Target, a bacterial Pleckstrin homology domain-containing protein from Bacillaceae: MKRISSQSYFTVKRRIEWNKQYSVEVQHSLDLFEDKIVTSSQSFFLKDVFDLSYKPFSTGTGILYLHTNQGVFPFQIQSNPQDFIEAFRVLK

Starting binder, a nanobody (VHH): QVQLQESGGGLVQPGGSLRLSCIASGRTSSLYYMGWFRQVPGKERTFVSGIIWNSGKPYYVNSVKGRFTISRDRAKNTVYLQMNSLKPEDTAVYYCAAILPGDIGYYWGQGTQVTVSS

Folding the sequences together gives this model.
């Protein structure tokens, strides 16, 4: 299966080191294939993903939303998702 | 924080209609999306329909397309689900859901029972 496009996203983990608690960003990818989108935690059949939408924040970051038959899934991003969204639209 | 209150559930015969409402209160100025899920006892909550708050773009699972219509009234902070041609398999607790962009995940209402039975 050949990856057609990829979009970086992150999650935030809390860590405890030396009696301190702090937050760490963990990088992941959304990977687009002909028949699916694969995330770090699950896969969505492309036929079950209705749409992608993007809400930018004023800081150049934002949230990419997958609208699926299971509901809306948010992905925190730090790079423009336009190429990923366009690749998705070509396959739909 | 946003709080959600559903209404409009009830008992109806197959082929009948119901209209669900959900009023959002609290910090509603940044609502991005509202929608509906449903849950049958012993099963996981499943998506039914949703709407992008500002544009009004709706989404539906295939099993309800043509029968259910989602809409919203932005002035009243209310989302509606018009349910027509109801079937016994539509019987469930219906939950209102909302997304605010700064928060990860859904805010949920308390649920309203819909029962379709002859």

The site comprises the target's strand residues F50, D51, S53, Y54, K55, F57, I63, Y65, H67, T68 and V72, and its loop residues N69, Q70 and G71. Numbering is sequential along each chain and follows no antibody scheme. Each mutant is built on and compared with the template, the best design so far. All structures and outcomes are computed, and none is confirmed by experiment.

## Mutant 1

The binder's CDR3 receives I to R at position 99 and Y to L at position 106. I99 rests against target Y65 and V72, and Y106 hydrogen-bonds to the V72 backbone. With these edits, predicted binding comes out far weaker than for the template. No reliable pose emerges. Arginine brings charge to a hydrophobic contact and leucine lacks a hydroxyl, so either could be responsible.

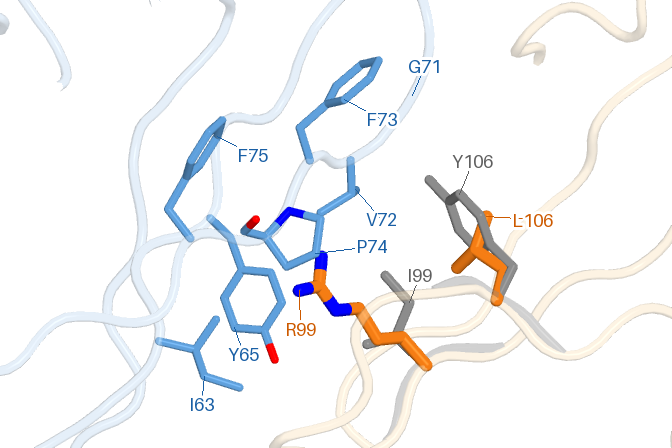
I to R at position 99 and Y to L at position 106, overlaid on the template's pose, with old side chains gray, new ones orange and target residues, including Y65 and V72, blue. Each close-up shows one of several predicted models, with close polar atoms joined by dashes; the text goes by what most predictions agree on, which may be fewer bonds.

## Mutant 2

The edits are Y to R at position 33 (CDR1) and Y to K at position 59 (CDR2). Y33 touches target H67 and V72; Y59 lies against F50, D51 and H67 and hydrogen-bonds to D51. When introduced together, they are predicted to impair binding severely. The binder's placement becomes uncertain, perhaps because flexible, charged chains replace aromatic surfaces.

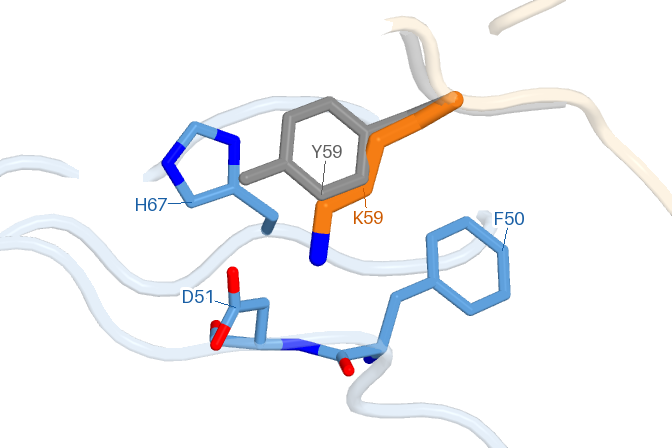
Y to K at position 59, overlaid on the template's pose near target F50, D51 and H67.

## Mutant 3

Y to F at position 59 removes only the hydroxyl that bonds to target D51. Checked in silico, the mutant looks about equal to the template and is not retained. The hydrogen bond disappears, but the ring still meets F50, D51 and H67, suggesting that it matters more than the hydroxyl.

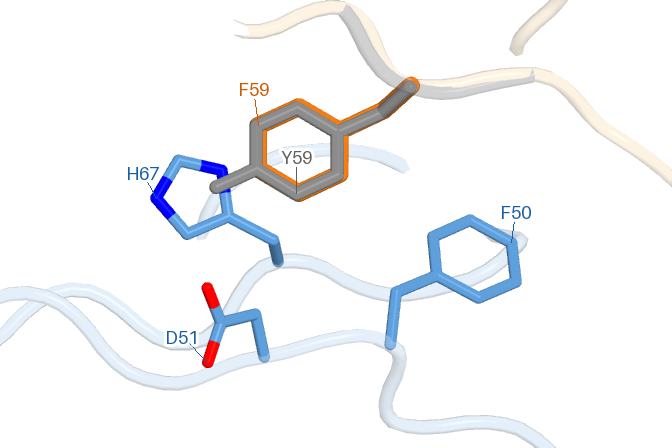
Y to F at position 59, with target F50, D51 and H67.

## Mutant 4

P to V at position 101 alters a CDR3 residue that sits against target K55 and F57. This edit is predicted to roughly preserve affinity, and the template stands. Valine keeps both contacts, although binder I99 loses touch with target Y65. Another small nonpolar side chain apparently serves as well as proline.

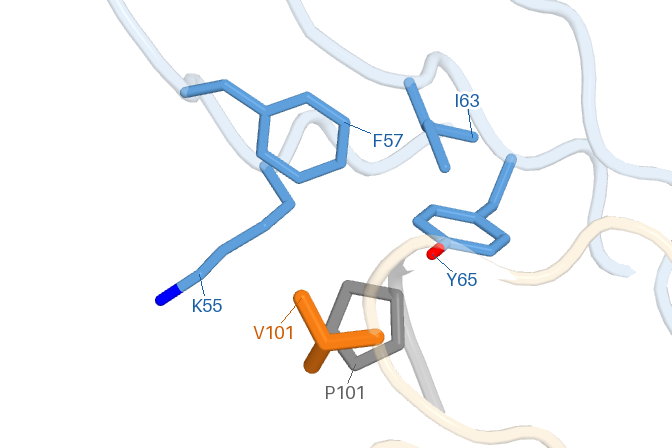
P to V at position 101, with target K55, F57, I63 and Y65.

## Mutant 5

Y to F at position 33, beside target H67 and V72, accompanies Y to M at position 106, the hydrogen-bond partner of the V72 backbone. The predicted binding outlook is strongly negative. No dependable pose is found. Phenylalanine keeps its ring while methionine loses both ring and hydroxyl, making position 106 the likelier, though unproven, cause.

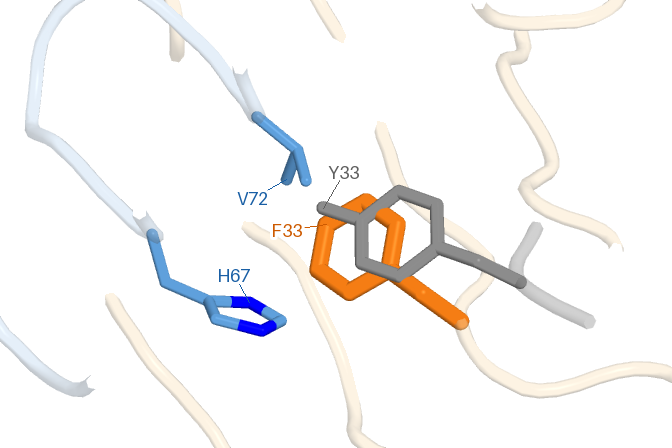
Y to F at position 33, with target H67 and V72.

## Mutant 6

Y to I at position 59 and Y to V at position 106 replace the tyrosines bonded to target D51 and the V72 backbone, respectively. With both edits, computed binding is much weaker than for the template. The complex cannot be placed with confidence. These branched side chains offer neither flat rings nor hydrogen bonds, and their effects cannot be separated.

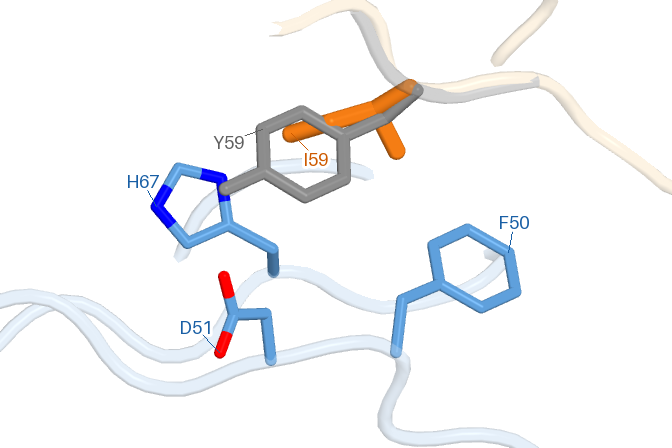
Y to I at position 59, overlaid on the template's pose near target F50, D51 and H67.

## Mutant 7

Y to V at position 32 (CDR1) is paired with I to F at position 104 (CDR3). Y32 hydrogen-bonds to target S53 and leans on K55 and Y65; I104 touches Q76. In this binder, the pair is predicted to impair binding greatly. V32 still reaches K55 and Y65, and F104 still meets Q76, but the S53 bond is gone and binder P101 leaves K55. The missing bond may contribute, as may phenylalanine's bulk.

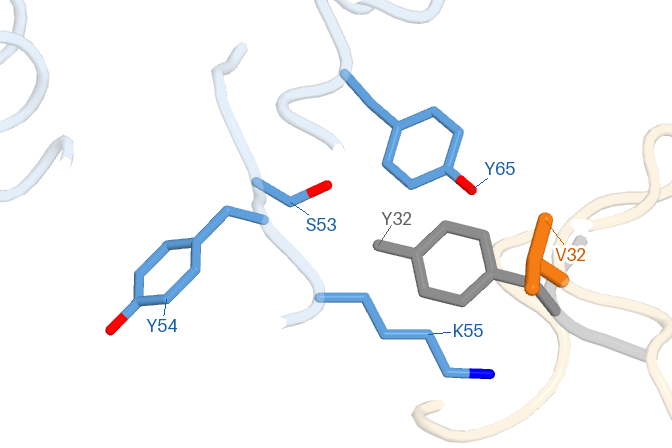
Y to V at position 32, with target S53, Y54, K55 and Y65.

## Mutant 8

I to L at position 104 moves the branch point of the side chain touching target Q76. Checked in silico, it looks like an improvement, and this mutant becomes the template. Leucine keeps Q76 and also reaches P74. Branching farther from the backbone plausibly fits this edge of the site better.

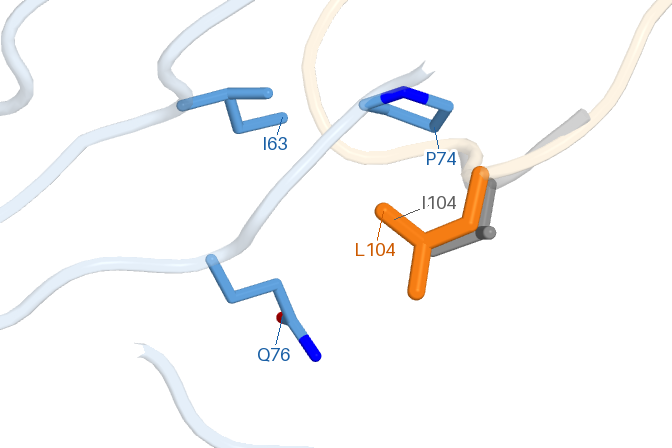
I to L at position 104, with target I63, P74 and Q76.

## Mutant 9

Y to G at position 59 removes the ring facing target F50, D51 and H67, while P to L at position 101 enlarges the residue against K55 and F57. Compared with the template, the pair is predicted to reduce affinity. G59 only grazes F50 and H67, and L101 keeps K55 but trades F57 for Y65.

Elsewhere, the backbones of binder G102 and D103 gain hydrogen bonds to target Y65, and L104 meets I63. Binder Y32, V61 and I99 lose contact with K55, N69 and Y65, respectively. The CDR3 gains apparently fail to offset the losses.

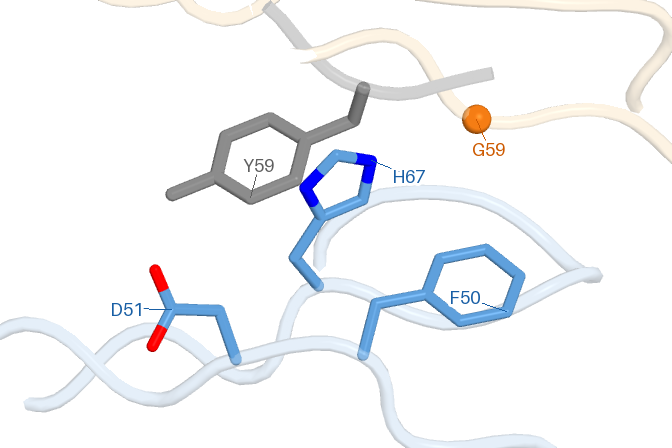
Y to G at position 59, with target F50, D51 and H67.

## Mutant 10

Y to W at position 33 is combined with L to P at position 104. Y33 contacts target H67 and V72, and L104 contacts P74 and Q76. The predicted binding outlook is positive, and both edits pass into the template. W33 touches only V72, and P104 makes no lasting target contact, so the contacts do not explain the gain. Tryptophan might cover V72 better, or proline might stiffen CDR3; neither edit is tested alone.

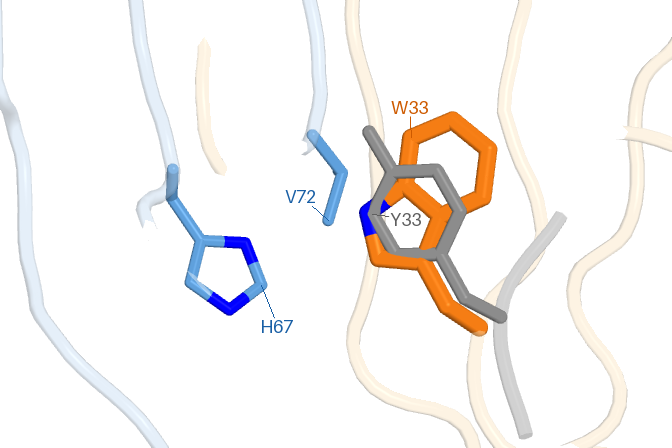
Y to W at position 33, with target H67 and V72.

## Mutant 11

P to E at position 101 places an acid where proline meets target K55 and F57. With this edit, modelled binding comes out weaker than for the template. Glutamate touches K55 and forms a salt bridge with it, but loses F57. Binder Y32 also parts from K55, and I99 from Y65. The charge pair probably cannot repay the lost nonpolar contact and the cost of shedding water.

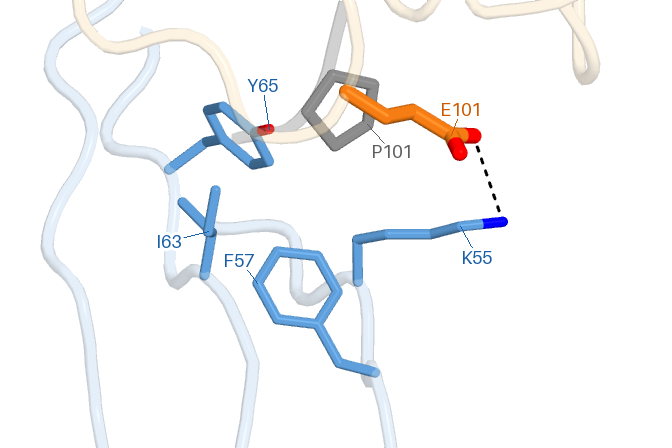
P to E at position 101, with target K55, F57, I63 and Y65.

## Mutant 12

The edits are Y to V at position 59, facing target F50, D51 and H67, and Y to S at position 106, which bonds to the V72 backbone. Introduced together, they are expected to impair binding sharply. No trustworthy pose results. Both rings are gone, and serine's hydroxyl is probably held too close to the binder to replace tyrosine's.

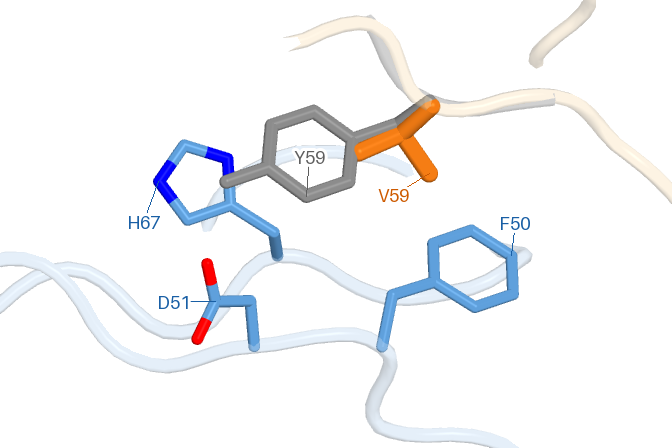
Y to V at position 59, overlaid on the template's pose near target F50, D51 and H67.

## Mutant 13

Y to L at position 32 and Y to I at position 106 replace the hydrogen-bond partners of target S53 and the V72 backbone. Checked in silico, the mutant looks far worse than the template. Its pose is unresolved. Both replacements are purely hydrophobic, so either missing bond could contribute.

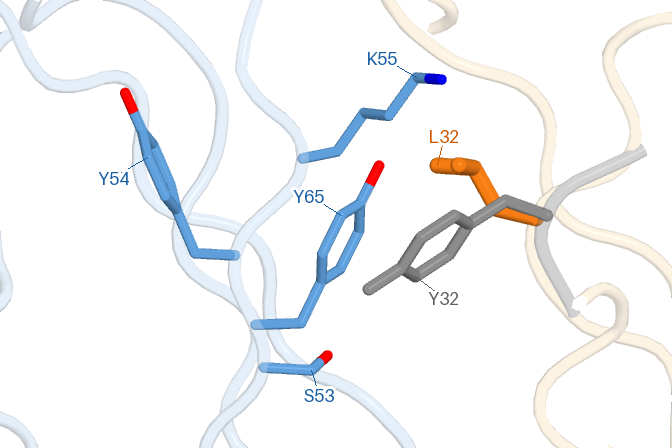
Y to L at position 32, overlaid on the template's pose near target S53, Y54, K55 and Y65.

## Mutant 14

K to E at position 57 (CDR2) reverses the charge that forms a salt bridge with target D51, and Y to K at position 106 replaces the partner of the V72 backbone. The pair is predicted to reduce affinity greatly. No convincing complex forms. Glutamate may repel D51, but every earlier mutant lacking Y106 fares similarly, so the reversal cannot be singled out.

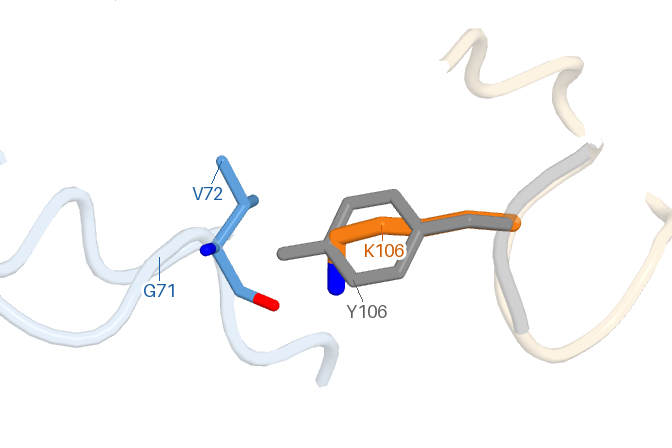
Y to K at position 106, overlaid on the template's pose near target G71 and V72.

## Mutant 15

Y to T at position 59 and I to G at position 99 shrink the residues covering target F50, D51 and H67, and Y65 and V72, respectively. The computed binding outlook is strongly negative. The binder finds no well-defined position, plausibly because both patches lose their cover.

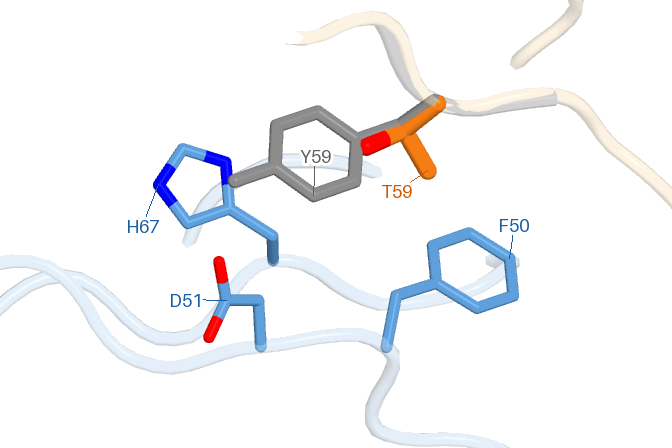
Y to T at position 59, overlaid on the template's pose near target F50, D51 and H67.

## Mutant 16

Y to V at position 59, whose ring meets target F50, D51 and H67, is made alone. With this edit, predicted binding is weaker than for the template. Valine reaches only F50; since phenylalanine is tolerated, the missing ring is the likely cause. Mutant 12 differs only by serine at position 106 and suffers a larger setback, which supports a separate role for Y106.

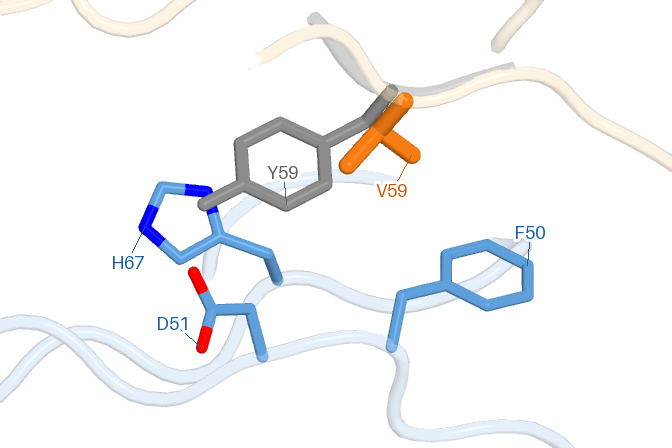
Y to V at position 59, with target F50, D51 and H67.

## Final design and target preferences

The best design is mutant 10, which carries Y to W at position 33 and I to P at position 104, the latter by way of leucine. Its interface is confidently modelled, and its predicted binding is far better than the starting binder's.

Final sequence: QVQLQESGGGLVQPGGSLRLSCIASGRTSSLYWMGWFRQVPGKERTFVSGIIWNSGKPYYVNSVKGRFTISRDRAKNTVYLQMNSLKPEDTAVYYCAAILPGDPGYYWGQGTQVTVSS

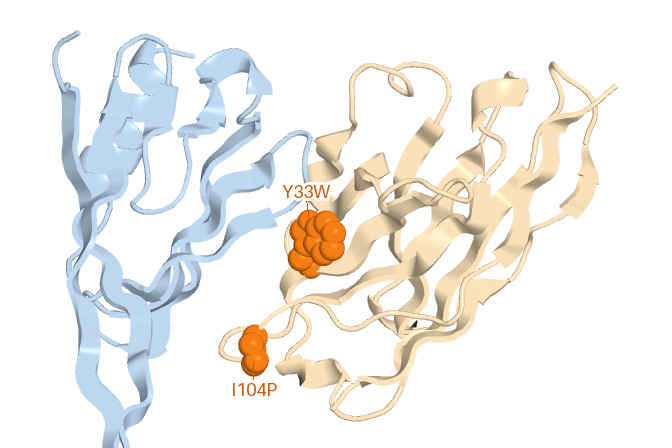
The final complex, with the target pale blue, the binder pale orange and side chains that differ from the start as orange spheres.

The predictions favor an aromatic ring at binder position 59, over target F50, D51 and H67, with the hydroxyl optional. They favor tyrosine at 106, bonded to the V72 backbone, and a compact nonpolar residue at 101, against K55 and F57. Tryptophan at 33 and proline at 104 are favored as a pair, and leucine at 104 outperforms isoleucine.

Binder Y32 at target S53, K57 at D51, and I99 at Y65 and V72 appear worth keeping, although each is changed only alongside another edit. Binder I52 at H67, and framework residues F47 and V61 along the N69–G71 loop, complete the interface but remain untested. The predictions disfavor small side chains at 59, replacing Y106, and trading nonpolar contact at 101 for a salt bridge.